Q: Which surface of the target, an N-acetyltransferase domain-containing protein from Streptomyces, does this 64-residue minibinder cover?

Target: MTAMQTRHARPDDAAAVAGVHVRSWQVAFSGLVPQHYLDAMTPSREEPAWKTRIAAARWPALGVLVAETEAGIVGFAGFGPSEGIPAIAETGTLYAEPEVWGTGIGKQLMLATMATLERADYTQASNC

Starting binder: SFSALSTEERKKIKEIAKELVEKVKNAKSLREVKRLFKEAIEKYDDKEFDYLANFLGVLITYDN

The two are predicted to dock like this:
Amino acid sequence: MTAMQTRHARPDDAAAVAGVHVRSWQVAFSGLVPQHYLDAMTPSREEPAWKTRIAAARWPALGVLVAETEAGIVGFAGFGPSEGIPAIAETGTLYAEPEVWGTGIGKQLMLATMATLERADYTQASNC
Amino acid sequence: SFSALSTEERKKIKEIAKELVEKVKNAKSLREVKRLFKEAIEKYDDKEFDYLANFLGVLITYDN
Repeated sequence: MTAMQTRHARPDDAAAVAGVHVRSWQVAFSGLVPQHYLDAMTPSREEPAWKTRIAAARWPALGVLVAETEAGIVGFAGFGPSEGIPAIAETGTLYAEPEVWGTGIGKQLMLATMATLERADYTQASNC
Repeated sequence: SFSALSTEERKKIKEIAKELVEKVKNAKSLREVKRLFKEAIEKYDDKEFDYLANFLGVLITYDN
């Protein structure tokens, strides 16, 4: 039985990533923000930005990991430089399909993200 | 089998996420960021963590 596997996102994953992003956002904020704001979110609007971000990956310091099961991509984590912290230290986004929330996929994806960033830190911090 | 957390529970997790984002923004090293996230992984159950991660993602994404 195959649980969840993480891998580097590819540009062709952008549609699935955008879908997960929109659906998880809409569920998390349901009842917390105006409904018309949630209704304006669409995967097609978000997809080009995700394709660009995935294509711009510079592993291990900048990239997108996807969580994949037999059903397809069910989660992702994007990470990379930010003005507020060192270039390799920021976790940017982490989203999972609402249908798999509570199954441990979010924590597994965060652990995989931290392992990836640990390799970037080790490579850059040669004296440690 | 998904069941939503209540509005009150989600608001509490949203405030926790805001606090964590500020700590991450102020972190001086990757080691500190990893410690903050490992602490959250240990403290919250799987459902709470998935809500927390969603709020973190939104706060980080839309602060730019």

A: The binder lies across the target helix bearing Trp25, Ala28 and Phe29, the strand around Leu94, the Trp101 loop and the helix from Lys107 to Glu118. All structures and binding effects here are model predictions, not experimental findings. Substituted residues are always the binder's, and the residues they contact are the target's.

Q: How would you classify alanine in place of Phe49 with histidine in place of Thr61? Phe49 packs against Gly106, Lys107 and Met110, while Thr61 grazes Thr93.

A: As strongly affinity-reducing in the prediction, with no reliable bound arrangement. Losing the aromatic ring may leave a cavity, though the histidine could also be responsible.

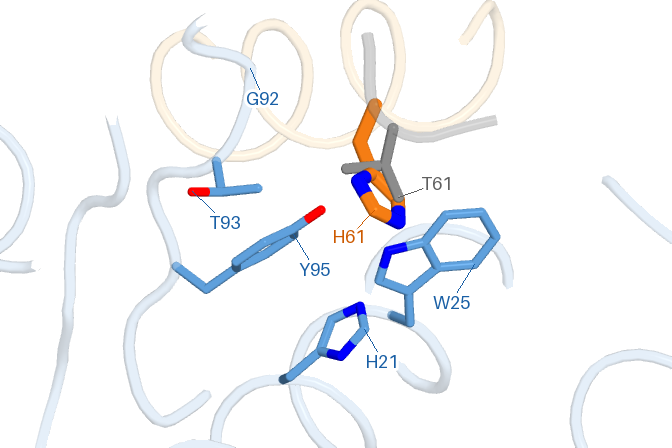
Histidine in place of Thr61 near target Trp25, Thr93 and Tyr95, with the old side chain gray, the new one orange and target residues blue. Only one of the repeated predictions is pictured each time, with dashes for its possible hydrogen bonds; the description keeps to bonds found in a majority of the models.

Q: Does tyrosine in place of Phe55, which rests on Phe29 and Leu32, compromise recognition?

A: No, predicted recognition improves greatly, and this becomes the working design. Tyrosine keeps both contacts, packs on Ala28 and hydrogen-bonds to its backbone. The hydroxyl probably adds a polar anchor without sacrificing the ring's fit.

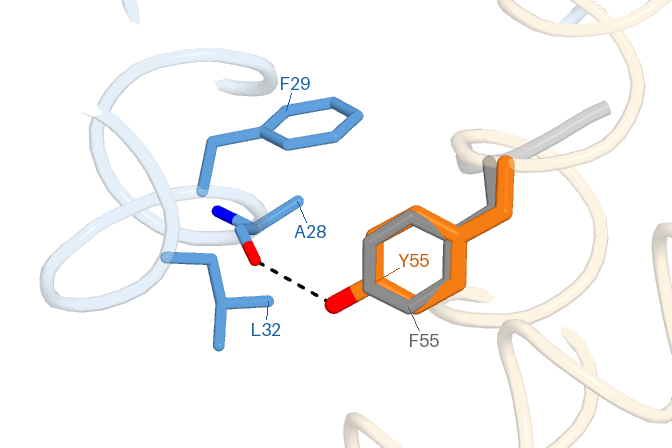
Tyrosine in place of Phe55, beside target Ala28, Phe29 and Leu32.

Q: True or false: glutamate in place of Lys18 with leucine in place of Tyr44 would favor binding. Lys18 has no lasting contact, and the Tyr44 backbone hydrogen-bonds to Lys107.

A: False; the pair is predicted to disfavor binding heavily, leaving no dependable pose. Leucine could make the same backbone bond, so the contacts offer no clear explanation.

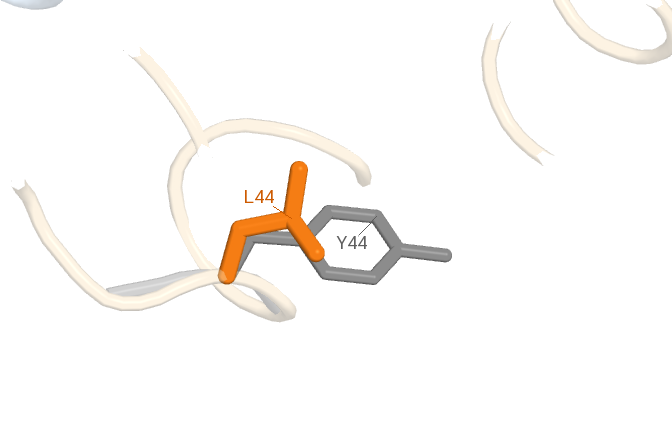
Leucine in place of Tyr44, with no target residue near enough to draw.

Q: Does glutamine in place of Lys14 with arginine in place of Tyr55 impair binding? Lys14 brushes Leu32, and Tyr55 sits against Ala28, Phe29 and Leu32.

A: Yes, modelled binding is severely impaired. Gln14 still brushes Leu32, but Arg55 keeps only Phe29. Binder Arg10 loses its Ala28 hydrogen bond, and both it and binder Lys11 leave Leu32. A flexible, charged side chain probably suits this nonpolar patch poorly.

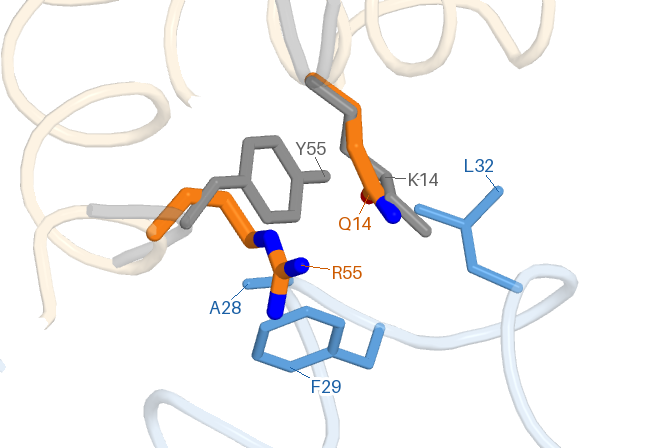
Arginine in place of Tyr55 and glutamine in place of Lys14, with target Ala28, Phe29 and Leu32.

Q: Should I expect a boost from tyrosine in place of Lys11 with valine in place of Asn54? Lys11 touches Leu32, while Asn54 hydrogen-bonds to Ser24 and packs on Ala28, Tyr95 and Trp101.

A: Yes, a boost is predicted, and both join the working design. Tyr11 stays on Leu32, and Val54 keeps the packing without the hydrogen bond. Binder Arg10 gains a bond to the Val27 backbone, while binder Tyr55 slips off Leu32. Both new side chains may better match their nonpolar neighbors, but their contributions cannot be separated.

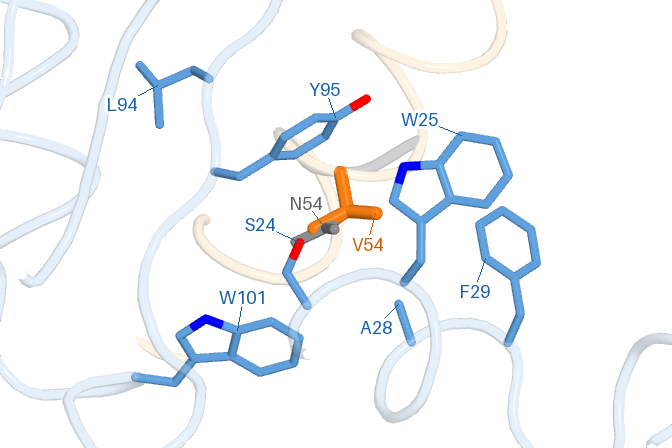
Valine in place of Asn54, among target Ser24, Ala28, Tyr95 and Trp101.

Q: How would you classify tyrosine in place of Phe2 with aspartate in place of Ile41? Phe2 touches Val27 and Trp101. Ile41 packs on Lys107, Met110 and Leu111, with a backbone hydrogen bond to Lys107.

A: As sharply affinity-reducing in the model, which finds no convincing complex. Burying a charge against methionine and leucine is a plausible cause, though the tyrosine may contribute.

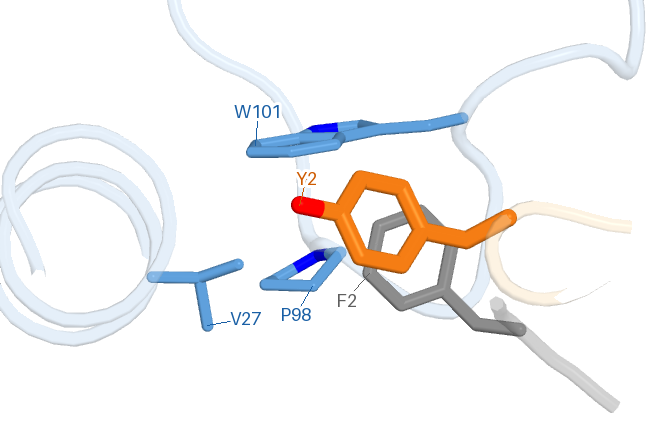
Tyrosine in place of Phe2, near target Val27, Pro98 and Trp101.

Q: Does asparagine in place of Asp46 with valine in place of Ile60 compromise recognition? Asp46 lies on Gly102 and Gly104, bonds to the Gly104 backbone and forms a salt bridge with Lys107. Ile60 skims Thr91 and Gly92.

A: No, predicted recognition is essentially unaffected, and neither is kept. Asn46 packs on both glycines and Lys107 without the hydrogen bond or salt bridge, and Val60 rests on Gly92. Those polar links may be dispensable, or offset by the new packing.

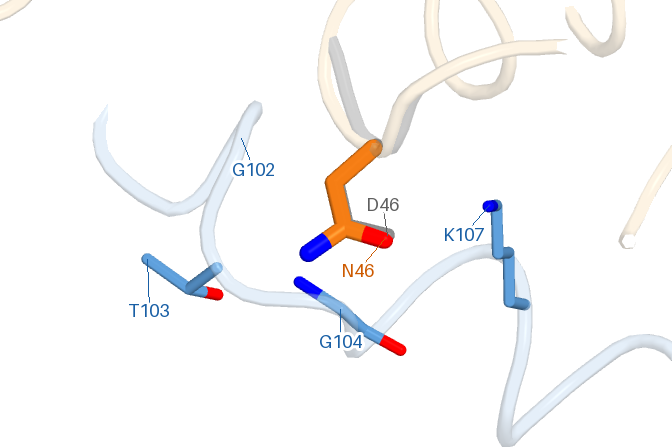
Asparagine in place of Asp46, beside target Gly102, Gly104 and Lys107.

Q: True or false: aspartate in place of Lys28 with histidine in place of Ile41 would favor binding. Lys28 grazes Ile88, and Ile41 sits on Lys107, Met110 and Leu111.

A: False; a large loss is predicted. Asp28 makes no stable contact, yet His41 keeps all of isoleucine's partners, so the contacts hardly explain it. A polar ring may be costly to bury here.

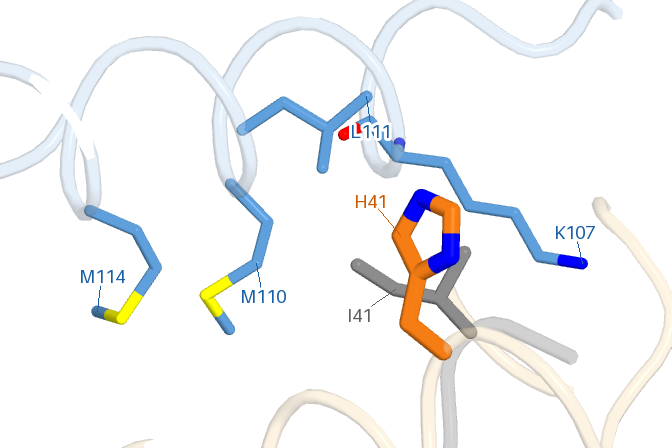
Histidine in place of Ile41, beside target Lys107, Met110 and Leu111.

Q: Does threonine in place of Ala53 with phenylalanine in place of Val58 impair binding? Ala53 touches Leu94, and Val58 meets Trp25 and Phe29.

A: No, the pair improves predicted binding and enters the working design. Thr53 adds a hydrogen bond to the Leu94 backbone, and Phe58 retains both aromatic partners. Binder Val54 gains Ser24, while binder Asp50 loses its bond to Gly106. The new bond, fuller aromatic packing or both may account for the gain.

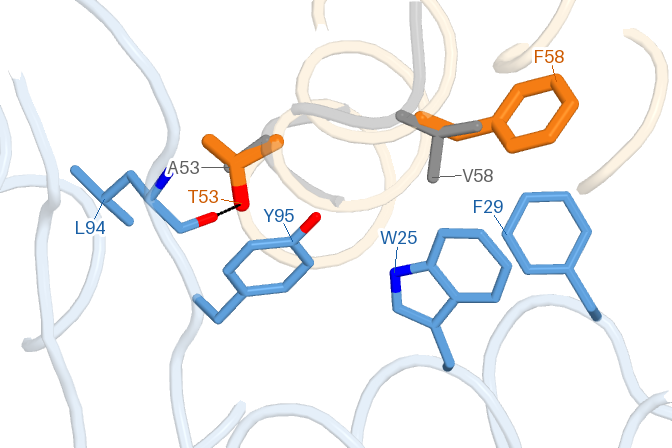
Phenylalanine in place of Val58 and threonine in place of Ala53, with target Trp25, Phe29 and Leu94.

Q: Should I expect a boost from phenylalanine in place of Ala4 with methionine in place of Ile60? Ala4 has no persistent contact, and Ile60 skims Ile88 and Gly92.

A: No, expect little change, so neither stays. Phe4 reaches Val27 as binder Phe2 leaves it, perhaps a mere exchange, and Met60 only grazes Gly92.

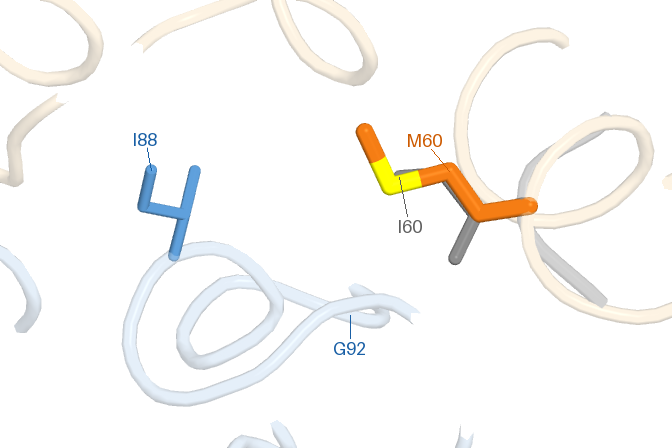
Methionine in place of Ile60, near target Ile88 and Gly92.

Q: How would you classify tyrosine in place of Ser29 with methionine in place of Leu30? Ser29 has no regular partner, and Leu30 rests on Leu117.

A: As neutral in the prediction, and both are dropped. Tyr29 finds no partner either, and Met30 trades Leu117 for Glu90, suggesting a tolerant edge of the interface.

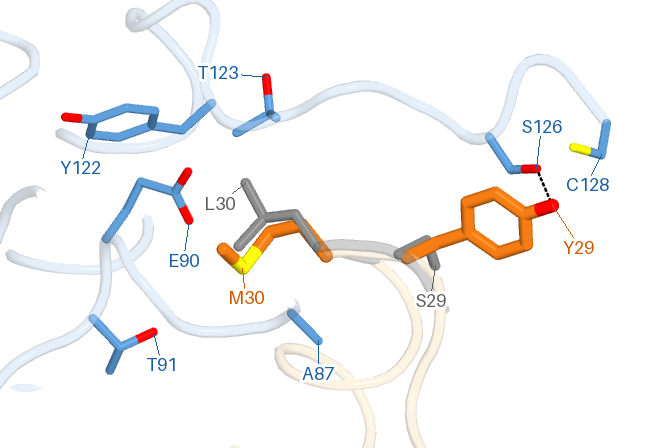
Methionine in place of Leu30 and tyrosine in place of Ser29, near target Glu90, Thr91 and Tyr122.

Q: Is recognition compromised by phenylalanine in place of Ile41, glutamine in place of Phe49 and valine in place of Tyr55? Ile41 and Phe49 share Lys107 and Met110, while Tyr55 holds Ala28 and Phe29.

A: Yes, predicted recognition suffers badly, and no credible pose emerges. Crowding at 41 or losing either aromatic ring could be responsible.

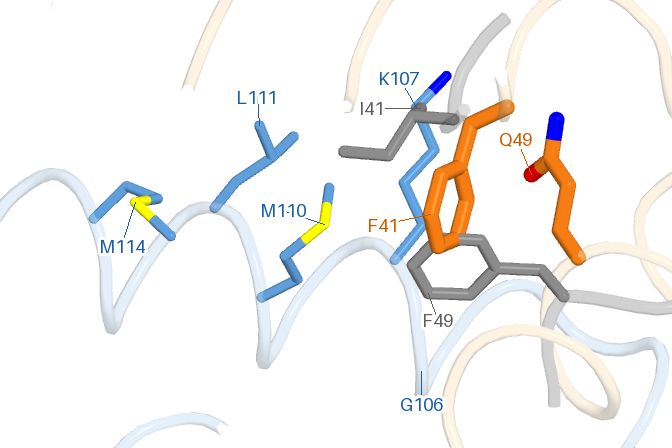
Phenylalanine in place of Ile41 and glutamine in place of Phe49, with target Lys107, Met110 and Leu111.

Q: True or false: isoleucine in place of Val24, which touches Ile88, would favor binding.

A: False; computed binding is about the same, and valine stays. Isoleucine touches the same residue, so its extra carbon apparently adds little.

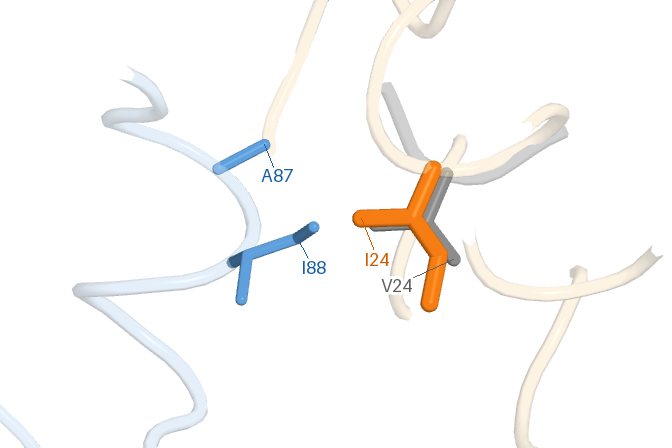
Isoleucine in place of Val24, beside target Ala87 and Ile88.

Q: Does serine in place of Asp45 with alanine in place of Tyr55 impair binding? Asp45 brushes Lys107, while Tyr55 packs on Ala28 and Phe29 and bonds to the Ala28 backbone.

A: Yes, predicted binding is impaired. Ser45 still brushes Lys107, but Ala55 loses Ala28 and scarcely reaches Phe29. Nearby binder residues pick up contacts, apparently too little to replace the ring and hydroxyl.

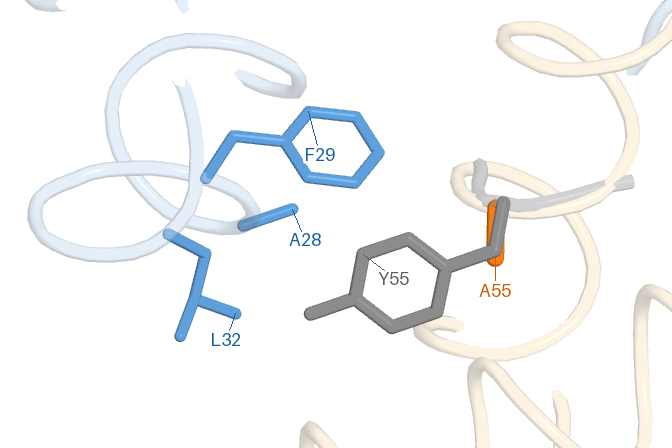
Alanine in place of Tyr55, near target Ala28, Phe29 and Leu32.

Q: Should I expect a boost from isoleucine in place of Val24, isoleucine in place of Lys34 and leucine in place of Lys47? Val24 touches Ile88, Lys34 packs on Met114 and forms a salt bridge with Glu118, and Lys47 grazes Gly102.

A: Yes, a boost is predicted, and the working design takes all three. Ile24 loses steady contact. Ile34 packs on Met114 and Glu118, while binder Lys38 takes over the salt bridge. Leu47 settles on Gly102 and Trp101, which binder Phe2 leaves. Since Ile24 alone changes little, nonpolar packing at 34, 47 or both is the likelier cause.

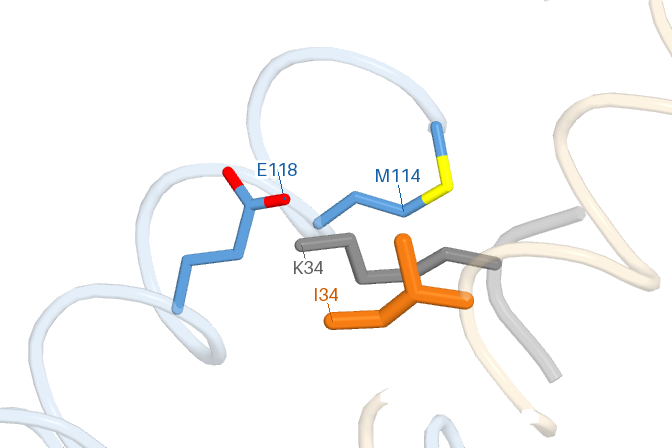
Isoleucine in place of Lys34, beside target Met114 and Glu118.

Q: How would you classify serine in place of Asp45 alone, given that Asp45 only brushes Lys107?

A: As neutral in the model, so aspartate stays. Serine makes the same glancing contact, which suggests that the earlier loss with this substitution comes from Ala55.

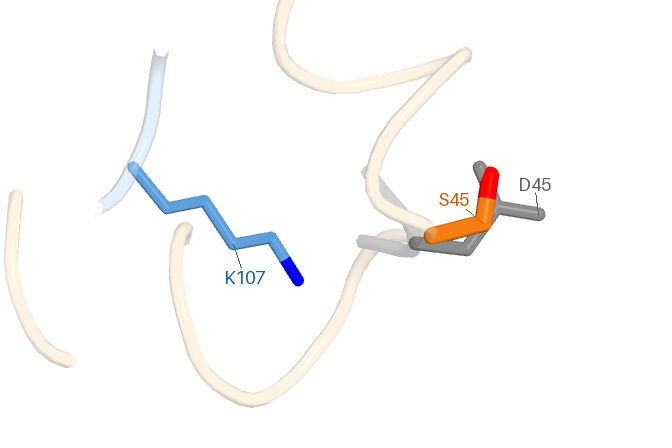
Serine in place of Asp45, near target Lys107.

Q: Which design comes out best overall?

A: The working design, carrying Tyr11, Ile24, Ile34, Leu47, Thr53, Val54, Tyr55 and Phe58. It is predicted to bind far better than the starting binder, with a confidently modelled interface.

Final binder: SFSALSTEERYKIKEIAKELVEKIKNAKSLREVIRLFKEAIEKYDDLEFDYLTVYLGFLITYDN

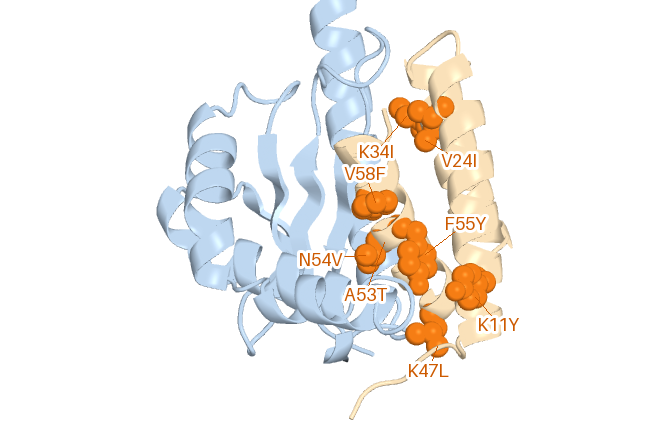
The final complex, with the target pale blue, the binder pale orange and side chains that differ from the start as orange spheres.

Q: What does this target want from a binder?

A: The predictions most clearly favor tyrosine at binder position 55, packing on target Ala28 and Phe29 and bonding to the backbone. They also favor keeping Ile41 and Phe49 against target Lys107 and Met110, although those positions vary only alongside others.

With credit shared among combined substitutions, they favor aromatics at binder 11 and 58, facing target Leu32 and Trp25 respectively, and threonine at 53 for the target's Leu94 backbone. Aliphatic side chains appear to suit 54 and 47 by target Trp101, and 34 by target Met114.

Binder positions 24, 29, 30, 45 and 60 seem tolerant of the changes tried. The predictions argue against small or positively charged residues at 55, polar or bulkier ones at 41, removing the ring at 49, and combining Glu18 with Leu44.